# Improving a Minibinder Against SsgA, Mutation by Mutation

The target is the sporulation and cell division protein SsgA from Streptomycetaceae.

Target sequence: MNGDRARRPVPDDVPVLRLVLKRVLEGCLRRPVRAEFRFDRDSPMVVSVALAPTRGPSVTWRIGRGLLYQGLFEESGEGRVQVWPALGREGGTAMLRLESRESSALLEVPVPPLAGWLEDTYAALPAEAELDALDWDGFVAGVLGGRRPTGEC

Starting binder: SLKERIKDAMLSIFEGLGLDGYEKFFDEYIKIAEEILKEEEDLKKIVERVLKAAKEIVKELLKSGFGESSQ

Predicted structure:
Amino acid sequence: MNGDRARRPVPDDVPVLRLVLKRVLEGCLRRPVRAEFRFDRDSPMVVSVALAPTRGPSVTWRIGRGLLYQGLFEESGEGRVQVWPALGREGGTAMLRLESRESSALLEVPVPPLAGWLEDTYAALPAEAELDALDWDGFVAGVLGGRRPTGEC
Amino acid sequence: SLKERIKDAMLSIFEGLGLDGYEKFFDEYIKIAEEILKEEEDLKKIVERVLKAAKEIVKELLKSGFGESSQ
Repeated sequence: MNGDRARRPVPDDVPVLRLVLKRVLEGCLRRPVRAEFRFDRDSPMVVSVALAPTRGPSVTWRIGRGLLYQGLFEESGEGRVQVWPALGREGGTAMLRLESRESSALLEVPVPPLAGWLEDTYAALPAEAELDALDWDGFVAGVLGGRRPTGEC
Repeated sequence: SLKERIKDAMLSIFEGLGLDGYEKFFDEYIKIAEEILKEEEDLKKIVERVLKAAKEIVKELLKSGFGESSQ
């Protein structure tokens, strides 16, 4: 649990973004999927995306914050998550492809609300501050630790 | 060994990122750390250089925009 000033939890919290996405299926079929986007200052490099069909359990993905934002404007992603702007939509829609070992999903995402929400996350914790969330003191201690107190000789 | 401690410390940083798919960046870091250990004998300078290199590698990873599923 973090201290008051270390997190600034009240004034800087970014509320959950709730959107209805469209899962693109074969034959031009599209189904609605509820999505909840969450940002946690303790893990600022990622965004959690909970995807729920109309019925059934949600599935949660952790997606790089930079990948998700960049992908709204230019093709991004080399792994299981790919994001790119949709052609012919004047930049109002992006595609999100999610591949697991068992399946893949292709989702249409509205750009303006998601871009605005991501910009709110960057206002709360800028990209250049993401490194500070990592335990660099522990890194240094780990490199130095385990050795006995050195004799001065 | 010092190399092993550097390796373990960096692995802990990557695990703290909460993303999968960092193996390429971990391998790159280890090569850089090995070069630093060949060039430097002063422990203080080694720590300073391996820390700086670790931060640069994480910046590279974050700029690459890799994402990964969990569940």

Nothing here is measured: the structures are modelled, and each effect is read from an interface score that a structure prediction model computes.

## V50A + A54F

The mutant V50A + A54F changes two neighboring positions in the binder's third helix, and it scores below the starting design, which remains the best design so far. V50 packs on the target's F139, and alanine at that position only grazes it. F54 still packs on the target's W136 and F139, as A54 does, so the added ring brings no new partner. Nearby, the binder's M10 loses F139 and L51 loses V140. A likely reason is size: one side chain becomes too short while the other becomes bulky in a space that alanine already fits.

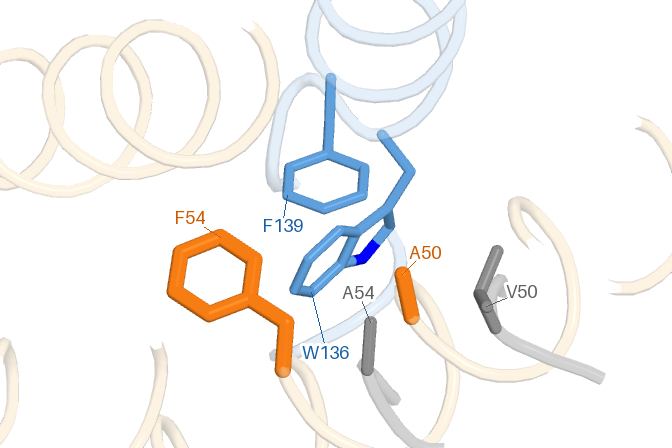
Close-up of V50A and A54F beside the target's W136 and F139, with the old side chains in gray, the new ones in orange and the target in blue. Throughout, dashed lines are the polar contacts of just the one model drawn; the description keeps to bonds found in a majority of the models.

## L43E + S69P

L43E, in the third helix, and S69P, in the binder's short strand near its end, together leave the score about where it was, so the best design so far does not change. Both positions keep their partners: E43 still packs on the target's L144, and P69 on the target's W61. Elsewhere, the binder's V47 gains V143 and the backbone of F66 pairs with that of the target's G64, while L19 loses V46. The neutral result probably reflects how little the main contacts change.

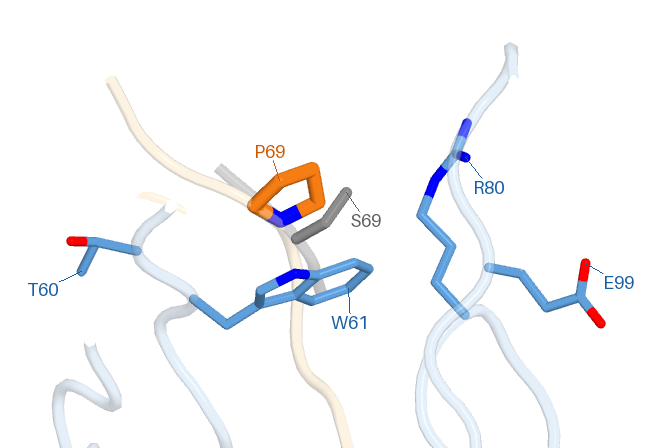
Close-up of S69P near the target's T60, W61, R80 and E99.

## L2E + A54N

With L2E near the start of the first helix and A54N in the third, the mutant ranks far worse, and the best design so far stays in place. L2 only brushes the target's V143, whereas A54 sits against the target's W136 and F139. In the mutant, neither new residue has a placement the model trusts, so there are no new contacts to interpret. One plausible cause is polarity: asparagine brings a polar group to a spot lined by two aromatic rings. The mutations are not separated, so the share of each is unknown.

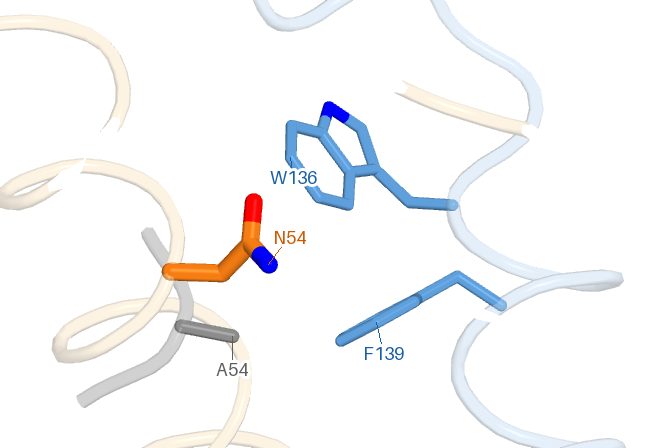
Close-up of A54N beside the target's W136 and F139.

## A9V + L51N + E68H + S69R

The four mutations A9V, L51N, E68H and S69R add up to almost no predicted change, and the best design so far is kept. On the first helix, V9 holds the target's F139 and adds G142. On the third, N51 keeps F139 and V140 but gives up W136, and the binder's V50 loses F139. In the strand, H68 no longer makes E68's salt bridge with the target's R80, and R69 loses W61 without finding a steady partner. Gains and losses may offset one another, but the contacts alone do not show why the balance is so even.

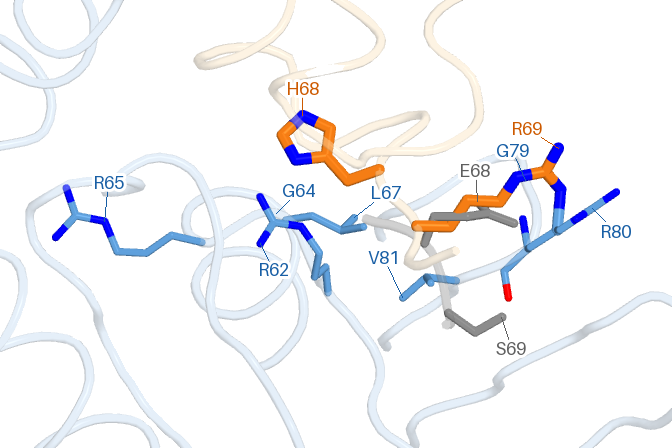
Close-up of E68H and S69R near the target's R62, R80 and V81, with the old binder laid onto the new pose.

## R5Y + L17E + V47E + V58T

The mutant R5Y + L17E + V47E + V58T is strongly disfavored by the calculation and is not carried forward. R5 makes a side-chain H-bond to the backbone of the target's V143. L17 packs on the target's M45 and L134, V47 on V140 and L144, and V58 on L131 and W136. The model gives no trustworthy placement for any of the four replacements. Glutamates at 17 and 47 would set negative charge against mostly nonpolar target residues, which is a reasonable suspect, though the four effects cannot be told apart.

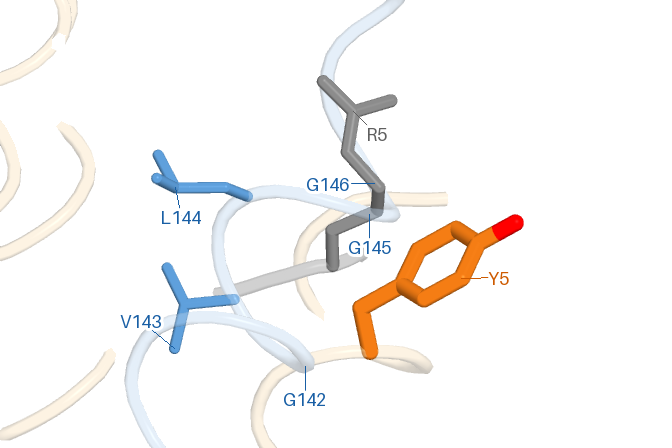
Close-up of R5Y near the target's G142, V143, L144, G145 and G146.

## K44E + K63M + E68K + S69A

K44E and K63M in the third helix, joined by E68K and S69A in the strand, make a mutant that ranks better, and it becomes the best design so far. Position 44 has no steady target contact before or after. K63 has none either, but M63 packs on the target's G66, L67 and Q70. K68 gives up the salt bridge with the target's R80, and its backbone now pairs with that of R62. A69 keeps W61. The binder's S64 also gains backbone H-bonds with the target's E78 and G79, and K55 gains L131. Methionine's long nonpolar side chain plausibly helps at 63, but no single mutation can claim the gain.

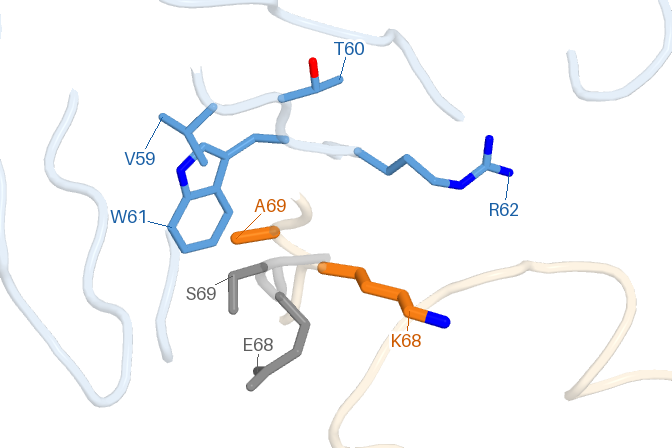
Close-up of E68K and S69A near the target's V59, T60, W61 and R62, with the old binder laid onto the new pose.

## R5E + I6L + I13D + F66Y

The combination R5E + I6L + I13D + F66Y, mostly in the first helix, brings a large predicted loss, so the best design so far stands. E5 trades R5's H-bond to the backbone of the target's V143 for a salt bridge with R147. L6 keeps V143 and adds F139. I13 packs firmly on the target's L134, W136 and F139, but D13 only grazes L134, D135 and W136. Y66 has no steady contact. Aspartate probably suits position 13 badly, being charged among nonpolar neighbors and close to the target's own acid, D135.

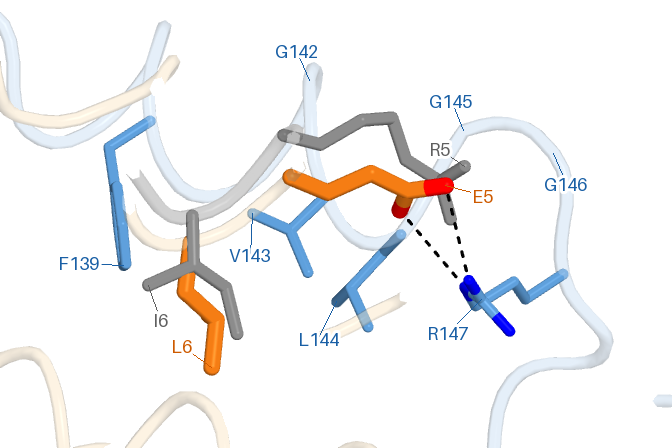
Close-up of R5E and I6L near the target's F139, V143, G145 and R147.

## A9M + L19F + K55F + A69Q

A9M, L19F, K55F and A69Q, taken together, rank far worse than the best design so far, which is retained. Several of the new side chains reach more of the target. M9 touches F139, G142 and V143; F55 touches M45, E130, L131 and L134, though it loses W136; Q69 packs on V59 and W61 and forms an H-bond to S100. F19, however, loses V46 and R62, and the binder's unchanged I13 loses L134 and W136. The larger side chains may push the helices out of their earlier fit, so that new contacts come at the expense of old ones.

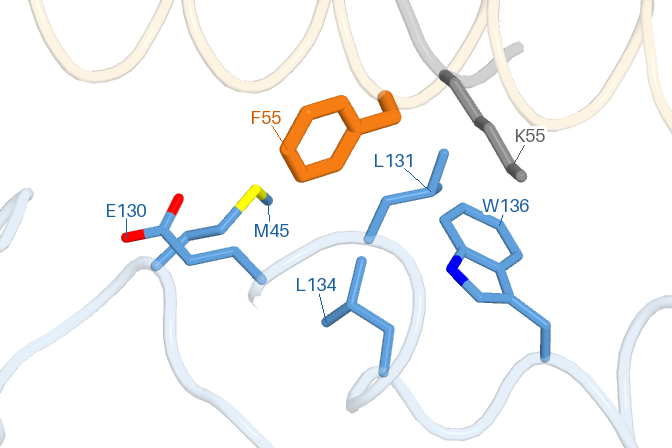
Close-up of K55F near the target's M45, E130, L131, L134 and W136.

## V47A + Q71N

V47A, in the third helix, and Q71N, at the binder's tail, are together favored by the calculation, and this mutant is the new best design so far. A47 keeps V47's packing on the target's L144 but loses V140. N71, like Q71, only skims the target, touching S58 and V59 lightly. The binder's L19 also loses V46. Since the contacts shrink rather than grow, they do not explain the gain, and the two mutations are not separated.

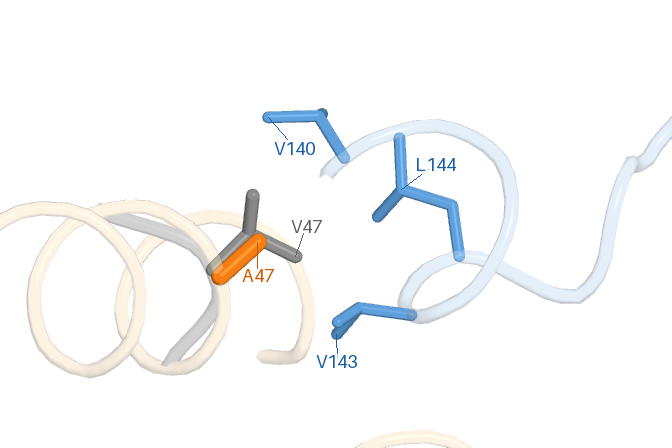
Close-up of V47A near the target's V140, V143 and L144.

## L19I + L62F

The mutant L19I + L62F scores below the best design so far and is set aside. In the loop after the first helix, I19 loses L19's packing on the target's R62. Near the end of the third helix, F62 keeps L62's contact with the target's M45 and adds V46, while the binder's V58 gains M45 and W136. Extra contacts do not rescue the score. Phenylalanine's greater bulk may fit less comfortably than leucine, though L19I could equally be responsible.

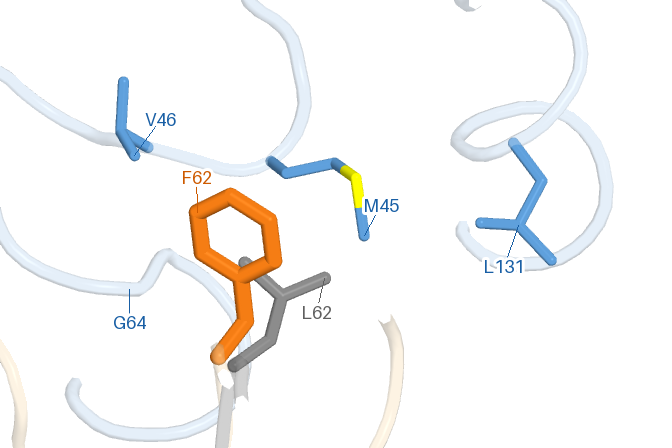
Close-up of L62F near the target's M45, V46, G64 and L131.

## I13A + L43F + L62F + K68M

I13A, L43F, L62F and K68M combine into a predicted loss, and the best design so far is unchanged. A13 barely reaches the target's F139 and drops L134 and W136. F43 has only a faint contact with L144, where L43 packs properly. F62 again covers M45 and V46, and M68 keeps the backbone pairing with R62. The binder's L17 loses both M45 and its backbone H-bond to R62. The shortened side chain at 13 is a likely contributor, since it leaves a nonpolar patch of the target less covered.

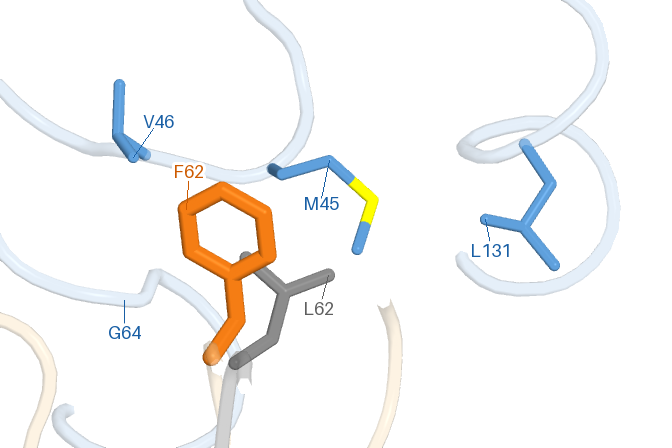
Close-up of L62F near the target's M45, V46, G64 and L131, here in the mutant that also carries I13A, L43F and K68M.

## L62R

L62R, a single mutation in the third helix, is predicted to be very harmful, and the best design so far is kept. On paper R62 gains a lot: it still packs on the target's M45, forms a salt bridge with E130, and its backbone pairs with G66 and L67. In exchange, the binder's S64 loses its backbone H-bonds with the target's E78 and G79, and L17 loses its own to R62 of the target. A charged side chain probably disturbs a site where leucine sits easily, and the new salt bridge does not make up for it.

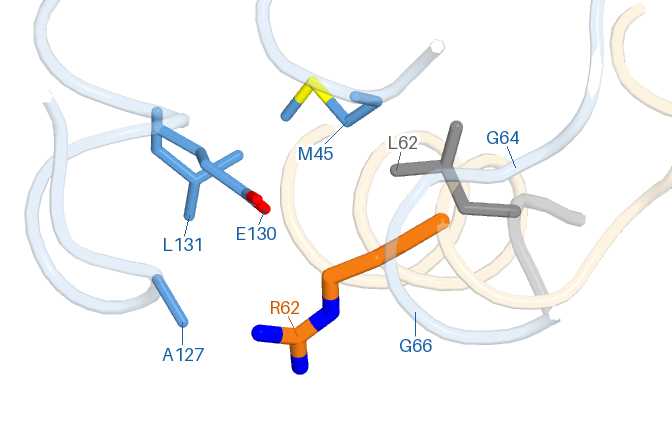
Close-up of L62R near the target's M45, G66, E130 and L131.

## I13K

Alone in the first helix, I13K ranks far worse, leaving the best design so far as it was. I13 packs on the target's L134, W136 and F139. K13 keeps only W136, and its side chain forms an H-bond to the backbone of D135. The binder's V50 loses F139 as well. Because this is a single mutation, the predicted loss belongs to position 13 itself. The simplest reading is that a charged side chain is a poor substitute for a nonpolar one among these residues.

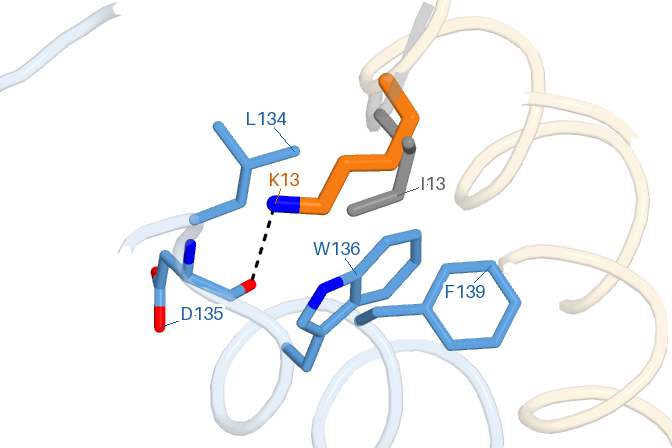
Close-up of I13K near the target's L134, D135, W136 and F139.

## L17M + L19I + L51V + K59I

L17M, L19I, L51V and K59I swap four side chains for nonpolar ones, and the mutant falls far below the best design so far, which stays. Most contacts survive: M17 keeps the target's M45 and L134, V51 keeps W136, F139 and V140, and I59 keeps L131. The binder's R5 even gains G142, and V58 gains W136. On the other side, position 17 loses its backbone H-bond to the target's R62, and I19 exchanges R62 for a faint touch on V46. The lost H-bond may matter, but these changes do not account for so large an effect.

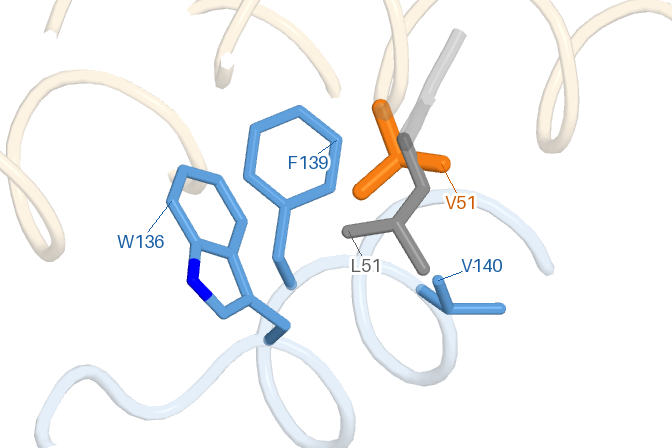
Close-up of L51V near the target's W136, F139 and V140.

## K59F

K59F, a lone mutation in the third helix, is strongly disfavored, so the best design so far remains. K59 packs on the target's L131, presumably through the nonpolar part of its chain. F59 finds no steady contact at all, although the binder's V58 gains W136. The rigid aromatic ring may simply not be accommodated where the flexible lysine is. The lost contact points the same way as the score but seems small beside the size of the drop.

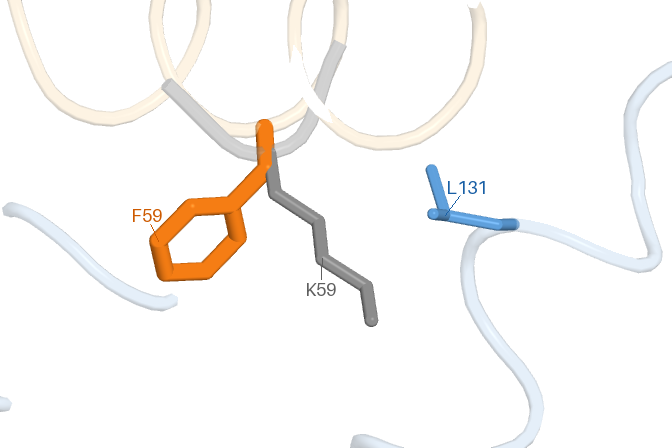
Close-up of K59F beside the target's L131.

## G18A + S64E + F66L + S70A

The mutant G18A + S64E + F66L + S70A, spread over the binder's loops, third helix and strand, scores worse, and the best design so far holds. Nearly every contact persists. A18 keeps the backbone H-bond to the target's R62 and packs on it, A70 keeps its backbone pairing with T60, and L66 lightly touches R62 and V81. E64 keeps the backbone H-bonds with E78 and G79 but brings its negative charge close to E78. That repulsion is the most visible flaw, though it is not isolated from the other mutations.

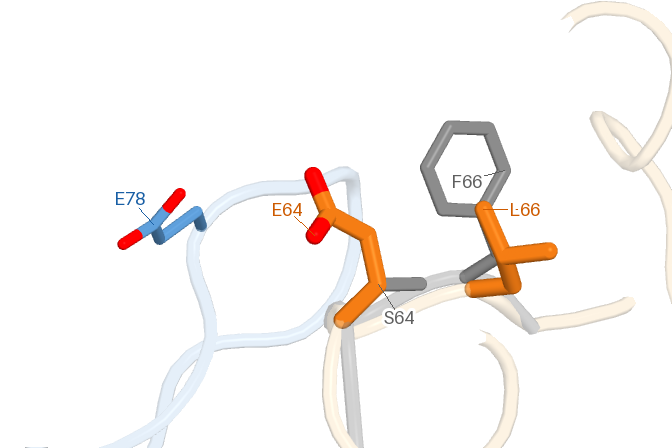
Close-up of S64E and F66L near the target's E78.

## R5H + M10D

R5H and M10D, both in the first helix, give a mutant that ranks far worse than the best design so far, which is not replaced. R5's side chain forms H-bonds to the backbone of the target's G142 and V143. H5 makes neither and only packs on G145 and G146. D10 still packs on F139, as M10 does, and the binder's D20 gains R80. The loss of arginine's H-bonds is a likely factor, and an acid against an aromatic ring may be another.

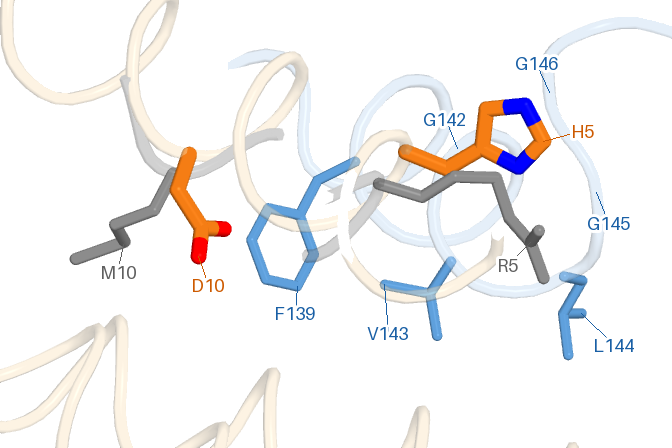
Close-up of R5H and M10D near the target's F139, G142, V143 and G145.

## F66E

F66E, a single mutation in the loop after the third helix, is predicted to be helpful, and the mutant becomes the best design so far. F66 barely touches the target's V81. E66 instead forms a salt bridge with the target's R80, the residue that lost its charged partner when E68 became K68. Opposite charges offer a straightforward explanation, and because nothing else is mutated, the predicted gain belongs to this position.

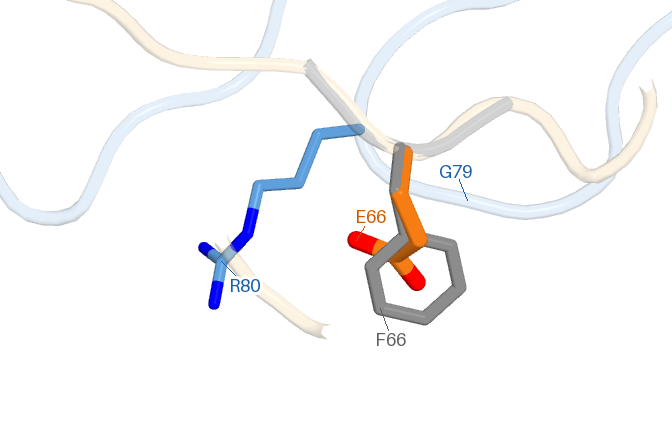
Close-up of F66E near the target's G79 and R80.

## L17I + K68F + A69P + N71Q

Built on the F66E design, the mutant L17I + K68F + A69P + N71Q ranks worse, and the best design so far is not displaced. I17 keeps the target's M45 and L134 but loses the backbone H-bond to R62. F68 also gives up its backbone pairing with R62 and packs on R80 instead. P69 keeps W61 and adds V59, while Q71 grazes T60. Two lost H-bonds to the same target residue plausibly outweigh the added packing, though the mutations are not separated.

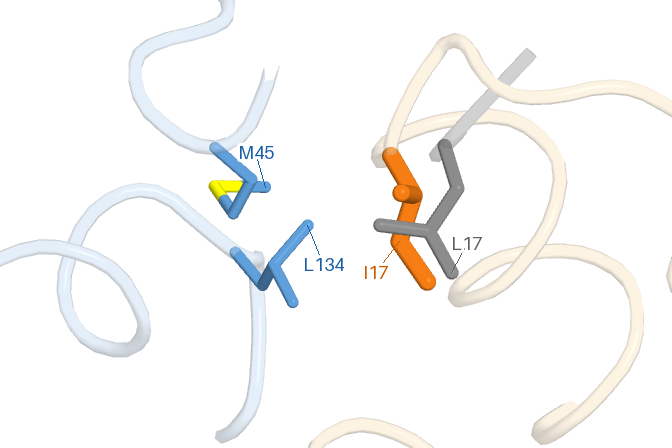
Close-up of L17I near the target's M45 and L134.

## The Overall Best Design

The overall best is the F66E mutant. Relative to the start it carries K44E, V47A, K63M, F66E, E68K, S69A and Q71N, and it is predicted to be far better.

Final binder: SLKERIKDAMLSIFEGLGLDGYEKFFDEYIKIAEEILKEEEDLEKIAERVLKAAKEIVKELLMSGEGKASN

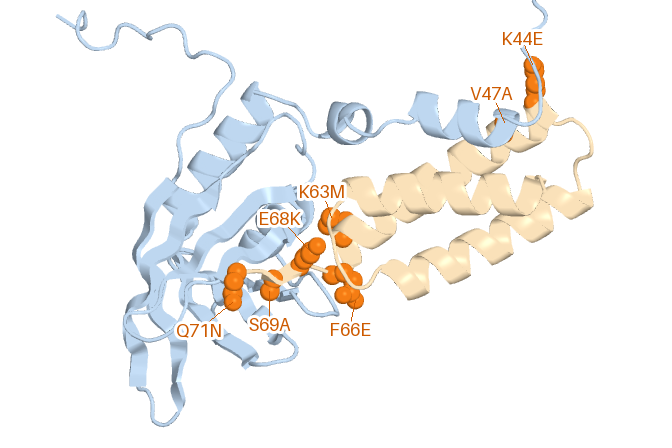
The whole final complex, with the target in pale blue, the binder in pale orange and the side chains that differ from the start shown as orange spheres.

## What SsgA Wants From a Binder

The predictions favor a nonpolar core on the binder's first and third helices, set against the target's L134, W136 and F139. Position 13 is the clearest case: isoleucine is preferred, lysine alone is very harmful, and the mutants with aspartate or alanine also lose. At 62, leucine over the target's M45 is favored; arginine alone is strongly disfavored, and both mutants with phenylalanine rank worse. Small alanine suits 54, and alanine at 47 belongs to a favored pair, though neither effect is isolated.

Some positions need more than grease. Lysine at 59 is favored over phenylalanine. Arginine at 5 reaches the target's backbone, and every mutant that replaces it scores far lower, always alongside other changes. Leucine at 17 pairs nonpolar packing with a backbone H-bond to the target's R62, and no mutant that alters it does better.

Around the target's R80, a negative charge at 66 is the best-supported gain. Methionine at 63, lysine at 68 and alanine at 69 arrive together in a better design, so their separate value is uncertain.

What the predictions advise against is charge in the nonpolar core, bulk where a smaller residue already fits, and an acid at 64 facing the target's E78, this last with less certainty. They also warn against counting contacts: L62R gains several and loses badly, while V47A + Q71N gives some up and ranks better.